Nanobody variants against the RNA-binding protein YhbY

The target is YhbY from Bacillota, a small RNA-binding protein involved in ribosome assembly. The site covers its N-terminal helix, parts of a second helix and a strand, and its C-terminal tail.

Target sequence: MLTGKQKSFLRSLANTMEPIIQVGKGGVTETVASAVDQALIARELVKISVLNNCLEPVDAVAQDLVKATDSELVQQLGKKILLYRHNPDNPVINFSSGQ

Starting nanobody: QVQLVESGGGLVQAGGSLRLSCAASGRTIDDLVAGWYRQAPGKQRELVAAISPDGLTYYGDFVKGRFTISRGNAKNTVYLQMNSLSVEDTAVYYCAAWELPIEDDEDYDDSTPDYWGQGTQVTVSS

Folding the sequences together gives this model.
């Protein structure tokens, strides 16, 4: 479970991140969930865009993705969703400050 | 206000190492997130590494353990140690710094870093 400081750091990183996955008309399909899962494996921190043609509310999309990928919601802002999942095999984010 | 000055770039053979330095003046950056971006010709600027005031770090997925960001013992200094360099690492590297949002600012908007250096060229040849 991310602490408030950890979430704050992750949100600060989002300022130049581009969404790499879009959620459209079909919502959170198995294909979308698999793409997000693979992105989390590679990057730990993933930005997703909910397209205007998506019938599901952004809140619902975010909860469905968190559940499907066992990730943590860092931020939901407008049509953008920021997810985090630790990958112990290939971490890119290090929360171990000074220990 | 804050001025960021990079140094340590240059030409290096593939497999080699470089250490980039960023010195700040005007204001301390010890209470800011500090980071390194890079931009290769024809590509978008991408975040390479970042370090929080408390020492939390991030590395872009392309780094693959080869780079280390750190703060210097002297205040207002940030380093990027780059090892095992390859031609794909050729780019202009920029030091940047930005405010860490407060913990309950869930509405923090995506924005460009507040402060940027002028950039230092890193060229990797084989």
């Amino acid at each position: 479970m991310l602490t408030g400081k950890q979430k704050s750091f992750l949100r600060s990183l989002a300022n130049t991140m581009e969404p790499i996955i879009q959620v459209g008309k079909g919502g959170v399909t198995e294909t979308v969930a698999s793409a997000v899962d693979q992105a989390l494996i590679a990057r730990e921190l993933v930005k997703i865009s909910v397209l205007n043609n998506c019938l599901e509310p952004v809140d619902a999309v975010a909860q469905d993705l968190v559940k499907a990928t066992d990730s943590e919601l860092v931020q939901q802002l407008g049509k953008k969703i920021l997810l985090y999942r630790h990958n112990p095999d290939n971490p890119v984010i290090n929360f171990s400050s000074g220990q | 206000q804050v001025q960021l000055v990079e140094s340590g770039g240059g030409l290096v053979q593939a497999g080699g190492s470089l250490r980039l330095s960023c010195a700040a003046s005007g204001r301390t950056i010890d209470d800011l997130v500090a980071g390194w971006y890079r931009q290769a010709p024809g590509k978008q600027r991408e975040l390479v590494a970042a370090i929080s005031p408390d020492g939390l770090t991030y590395y872009g997925d392309f780094v693959k353990g080869r780079f280390t960001i750190s703060r210097g013992n002297a205040k207002n200094t940030v380093y990027l140690q780059m090892n095992s360099l390859s031609v794909e690492d050729t780019a202009v590297y920029y030091c940047a710094a930005w405010e860490l949002p407060i913990e309950d600012d869930e509405d923090y908007d995506d924005s460009t870093p507040d402060y940027w250096g002028q950039g230092t060229q890193v060229t990797v040849s084989s």

All structures and binding effects here are computed, not measured. Residues are numbered sequentially along each chain, without an antibody numbering scheme. Every mutation is in the binder, and each candidate is made from and compared with the working design, the best so far.

At the start, the binder's CDR2 loop surrounds target Phe9 and makes backbone hydrogen bonds with the tail. Its long CDR3 runs along the N-terminal helix and reaches target Gln75 and Leu77.

1. Leu56Thr/Asp109Leu is a far poorer predicted binder. In the working design, binder Leu56 rests against target Gln6, Phe9 and Phe95, and binder Asp109 against target Leu77. The candidate cannot be placed reliably, so its contacts are unknown. A short, polar threonine may suit the two aromatic rings badly, but either mutation could be responsible.

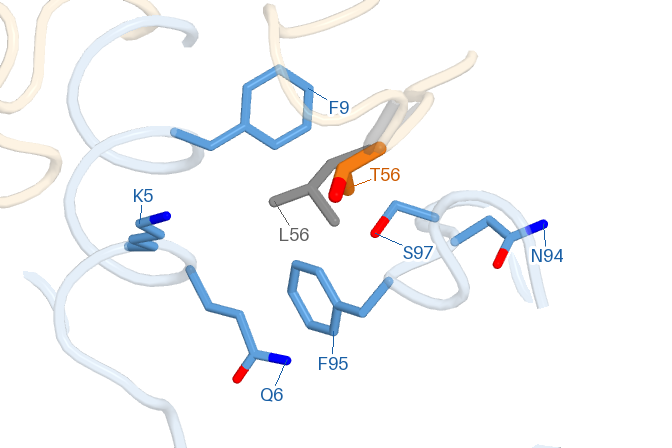
Leu56Thr laid onto the earlier pose, with the old side chain gray, the new one orange, and target residues including Gln6, Phe9 and Phe95 blue. Here and below, any dashes link polar atoms that lie close in one sampled model; only those that persist from model to model count as bonds in the text.

2. Leu56Met is predicted to bind far better and becomes the working design. Methionine meets the same target residues as leucine: Gln6, Phe9 and Phe95. Its flexible, unbranched chain and polarizable sulfur probably fit the aromatic rings more comfortably. The gain comes even though binder Ala50 loses contact with target Phe9, and binder Tyr108 with target Ser12.

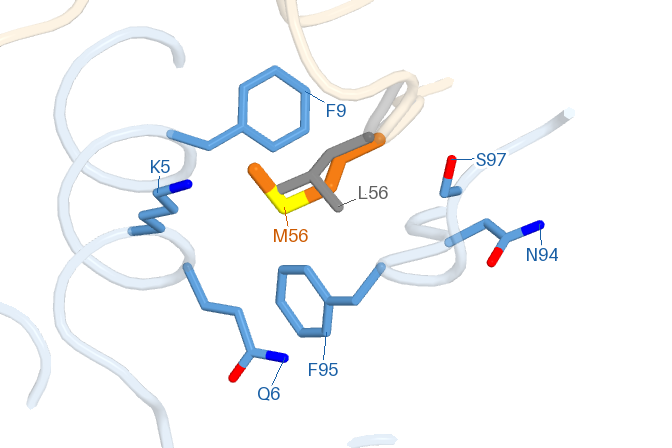
Leu56Met among target Gln6, Phe9 and Phe95.

3. With Ile29Leu/Tyr58Leu, predicted binding is weaker. Binder position 29, in CDR1, has no lasting target contact before or after. Binder Tyr58 lies against target Phe9, Leu13, Met17 and Ile93, and leucine keeps all of this hydrophobic patch but Met17. CDR3 also loses a hydrogen bond to target Arg11 and a contact with target Leu77. The cost cannot be assigned to either mutation alone.

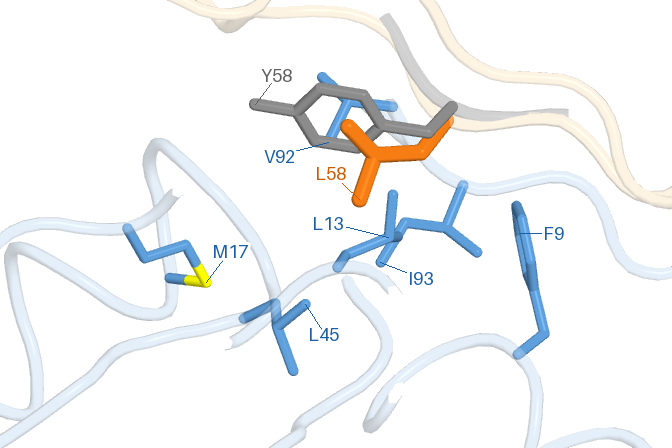
Tyr58Leu beside target Phe9, Leu13, Met17 and Ile93.

4. Gly55Ser/Tyr58Trp leaves predicted binding about the same and is not kept. Tryptophan covers the same patch as tyrosine. Binder Gly55 only brushes target Asn94, whereas serine makes a backbone hydrogen bond to target Ser96. The larger ring seems to be accommodated, but ring and bond together bring no net benefit.

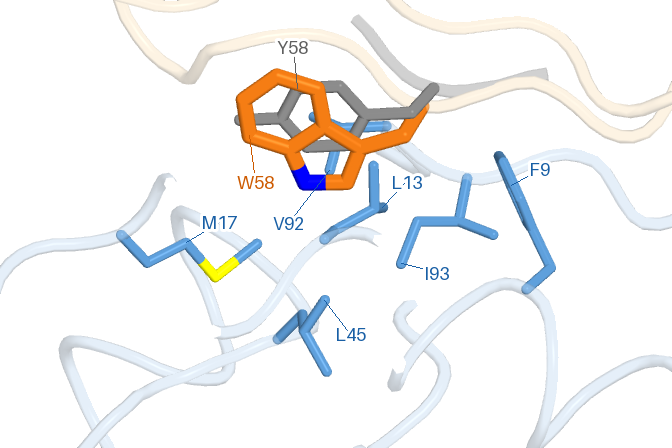
Tyr58Trp with target Phe9, Leu13, Met17 and Ile93.

5. Met56Ile is predicted to bind far worse. Isoleucine still touches target Gln6, Phe9 and Phe95, and binder Thr57 even gains a hydrogen bond to target Asn94, so the contacts do not explain the drop. Shape may: isoleucine, like threonine, branches at the beta carbon, next to the backbone, which could keep it from settling against the rings.

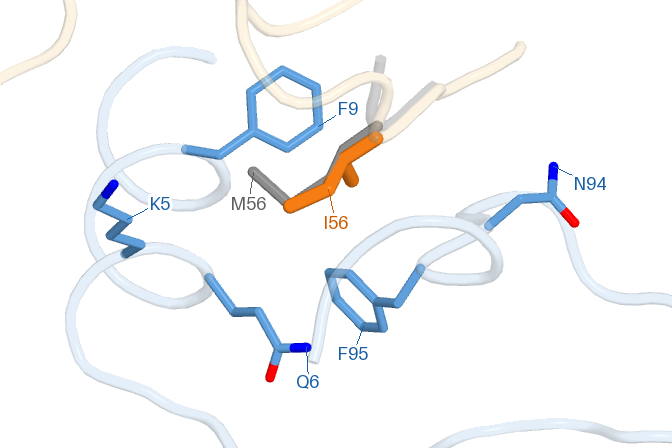
Met56Ile among target Gln6, Phe9 and Phe95.

6. Asp54Trp/Trp98Ser makes a poorer predicted binder. Binder Asp54 forms a salt bridge with target Lys5, which tryptophan can only lean against. Binder Trp98 hydrogen-bonds to the backbone of target Ser12, a residue the small serine hardly reaches. Binder Leu100 also comes away from target Phe9. Either lost polar interaction could matter, as could the looser packing.

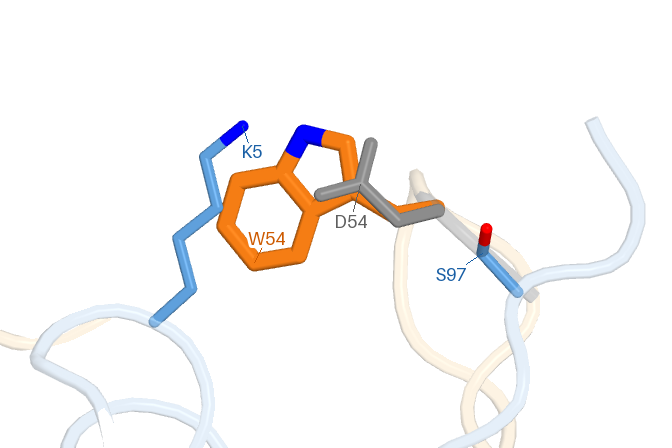
Asp54Trp near target Lys5 and Ser97.

7. Asp110Gly/Asp114Ile is a better predicted binder, and both mutations join Met56 in the working design. Binder position 110 keeps its backbone hydrogen bond to target Asn15. Binder Asp114 has no stable partner, and isoleucine only grazes target Asn15 and Thr16, while binder Asp109 leaves target Leu77. These contacts explain little. Removing negative charge from a very acidic CDR3 may ease repulsion within the loop, though neither mutation is tested alone.

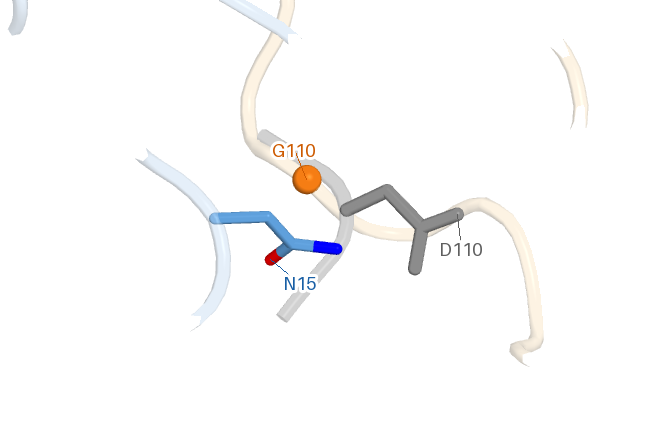
Asp110Gly next to target Asn15.

8. Predicted binding is far weaker with Asp107Trp. Binder Asp107 sits at the fringe of target Gln75 and Leu77, and the candidate yields no trustworthy arrangement of the complex. The bulky ring may crowd the target or reshape CDR3. A residue with little direct contact is not necessarily free to change.

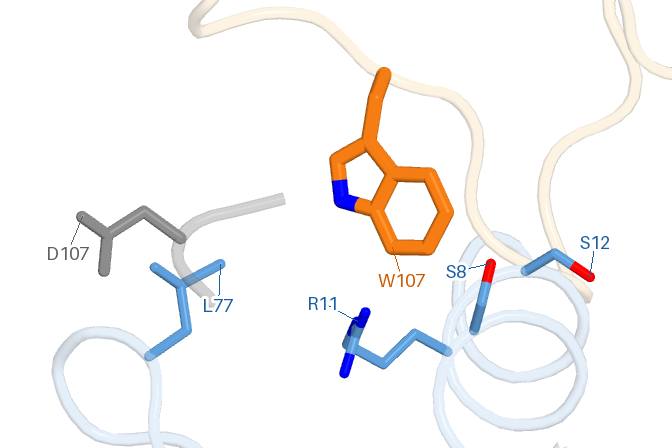
Asp107Trp laid onto the earlier pose, with target Ser8, Arg11, Ser12 and Leu77.

9. Tyr58His/Thr112Arg is predicted to bind far worse. Histidine keeps target Phe9, Leu13 and Ile93 and trades target Met17 for Val92, while binder Asp61 stops packing against target Arg43. Binder position 112 only skims target Asn15 in either form. A polar imidazole may be ill suited to the hydrophobic patch, but the arginine could also contribute.

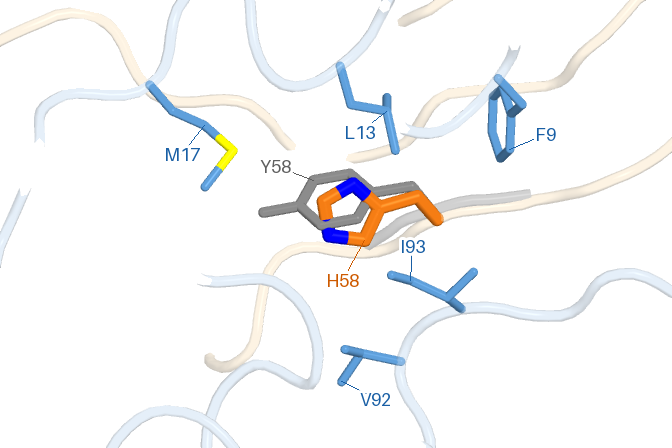
Tyr58His beside target Phe9, Leu13, Met17, Val92 and Ile93.

10. Glu106Leu is predicted to bind about equally well, and the working design stays. Both side chains make only glancing contact with target Gln75. A hydrophobic residue presumably earns nothing with so little surface to bury, and removing a CDR3 charge does not automatically help.

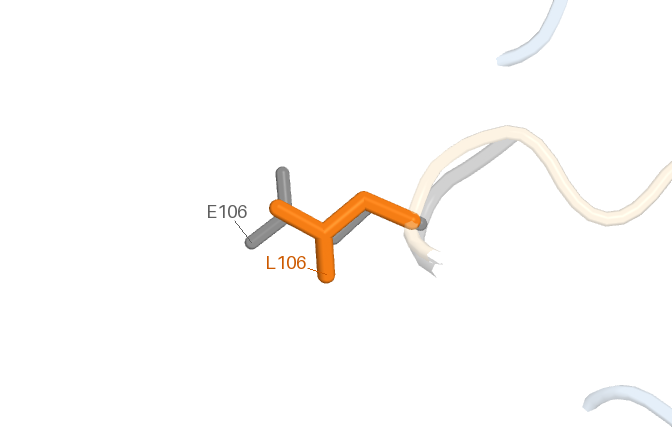
Glu106Leu, with no target residue close enough to be drawn.

11. With Gly55Lys/Gly110Glu, predicted binding is essentially unchanged, and neither mutation is kept. Binder Gly55 lightly touches target Ser97, whereas lysine lies against target Gly98. Glutamate preserves the backbone hydrogen bond to target Asn15, as aspartate and glycine do. Unless the two effects cancel, binder position 110 can carry a negative charge, which cautions against crediting the glycine alone in candidate 7.

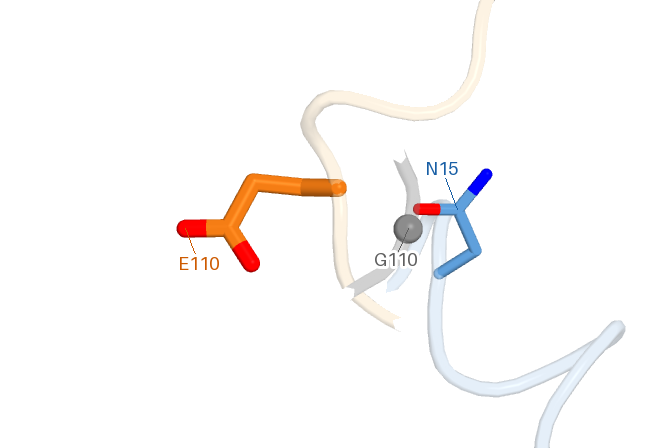
Gly110Glu next to target Asn15.

12. Asp54Asn/Tyr58Lys is a far poorer predicted binder. Neutral asparagine gives up the salt bridge with target Lys5. The new lysine lies along target Phe9, Leu13 and Ile93 but misses Met17, and binder Asp105 loses its backbone hydrogen bond to target Arg11. Breaking a charge pair and placing a charge on a hydrophobic surface are both plausible costs, and they cannot be separated here.

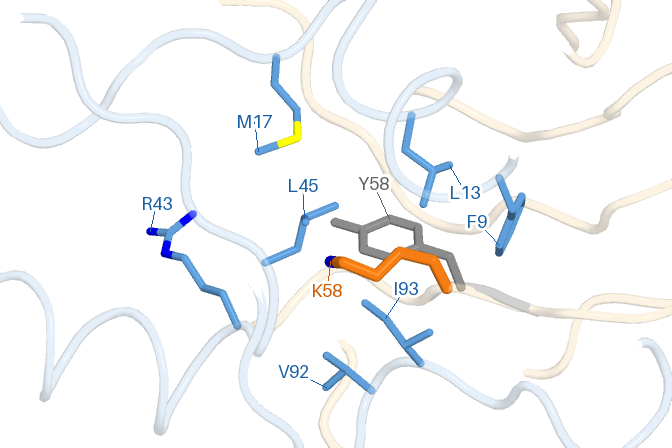
Tyr58Lys with target Phe9, Leu13, Met17, Arg43 and Ile93.

13. Asp107Glu has about the same predicted binding and is not carried forward. Glutamate, like aspartate, stays at the margin of target Gln75 and Leu77. Set beside the tryptophan result, this suggests that the position tolerates a little extra length in an acidic side chain, but not a large aromatic ring.

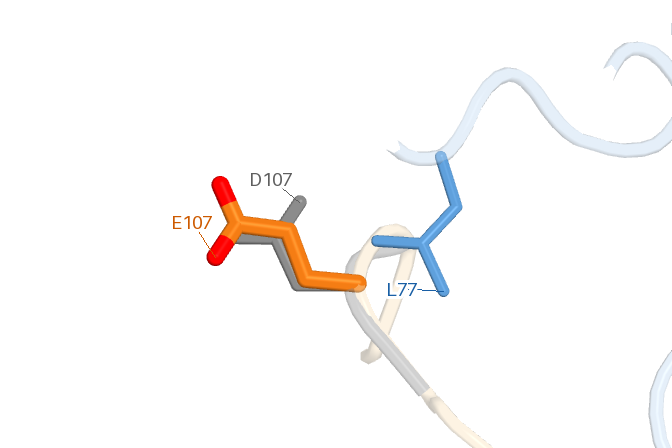
Asp107Glu near target Leu77.

14. Ser52Val weakens predicted binding. Both residues touch target Phe9, but CDR3 contacts shift. Binder Trp98 loses its hydrogen bond to the backbone of target Ser12, and binder Glu103 and Asp105 lose backbone hydrogen bonds to target Arg11. New contacts, including a bond from binder Ile102 to target Ser8, apparently do not compensate. The bulkier valine may alter how the helix sits against the binder.

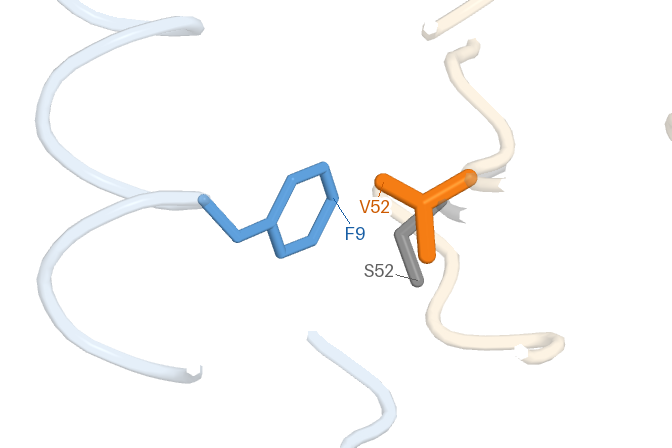
Ser52Val beside target Phe9.

15. Tyr58Leu alone is a comparable predicted binder, so the working design keeps tyrosine. Leucine again holds target Phe9, Leu13 and Ile93 without Met17, and binder Trp98 picks up target Leu13. An aromatic ring therefore seems dispensable here. The loss in candidate 3 may stem from Ile29Leu, although CDR3 has changed since that comparison.

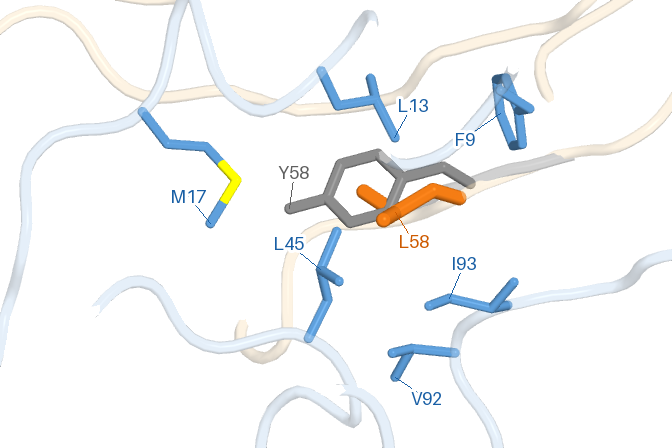
Tyr58Leu with target Phe9, Leu13, Met17 and Ile93.

16. With Tyr58Ala/Tyr59Phe, predicted binding is stronger, and both mutations are kept. Alanine touches only target Phe9, giving up Leu13, Met17 and Ile93. Phenylalanine preserves the backbone-to-backbone hydrogen bond with target Val92. Binder Trp98 gains packing against target Ser12 but loses its bond to that residue's backbone. The contacts do not account for the gain. A small side chain might let CDR2 settle better, but removing the neighboring tyrosine's hydroxyl could matter too.

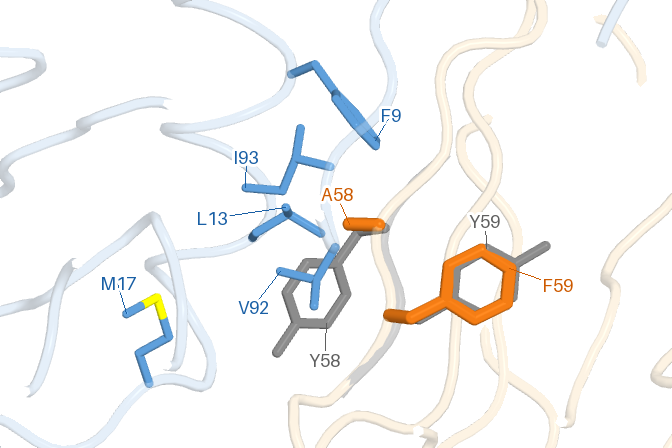
Tyr58Ala/Tyr59Phe with target Phe9, Leu13, Met17, Val92 and Ile93.

The best design overall is candidate 16, which carries Leu56Met/Tyr58Ala/Tyr59Phe/Asp110Gly/Asp114Ile. It is a far better predicted binder than the start, and its interface is modelled with confidence.

Final sequence: QVQLVESGGGLVQAGGSLRLSCAASGRTIDDLVAGWYRQAPGKQRELVAAISPDGMTAFGDFVKGRFTISRGNAKNTVYLQMNSLSVEDTAVYYCAAWELPIEDDEDYDGSTPIYWGQGTQVTVSS

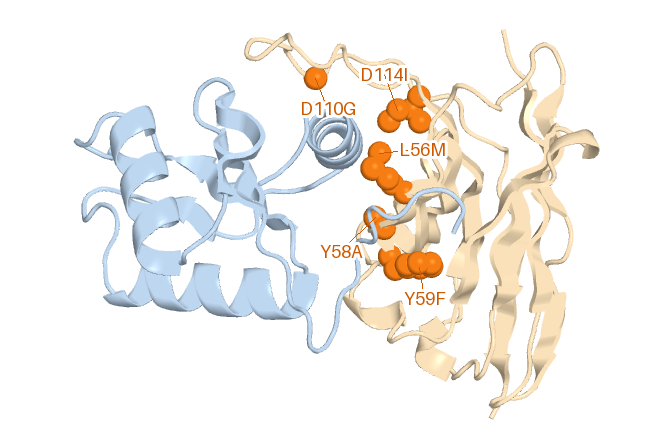
The whole final complex, with the target pale blue, the binder pale orange and the side chains that differ from the start as orange spheres.

The predictions favor a binder that encloses target Phe9, here with binder Val33, Ala50, Ser52, Met56, Ala58 and Leu100. The clearest preference is at binder position 56, where flexible methionine far outperforms leucine and isoleucine. Position 52 favors small serine over valine. Position 58 accepts hydrophobic side chains of varied size, with alanine alongside Phe59 faring best.

Around this core, the favored designs keep the salt bridge from binder Asp54 to target Lys5, and binder Trp98 against target Ser12. Binder positions 57 and 59 pair through their backbones with target Asn94 and Val92. In CDR3, Gly110 and Ile114 are favored as a pair. The predictions argue against beta-branching at binder positions 52 and 56 and a bulky aromatic at 107. Less certainly, since the evidence comes from paired mutations, they also disfavor histidine or lysine at 58 and losing the negative charge at 54.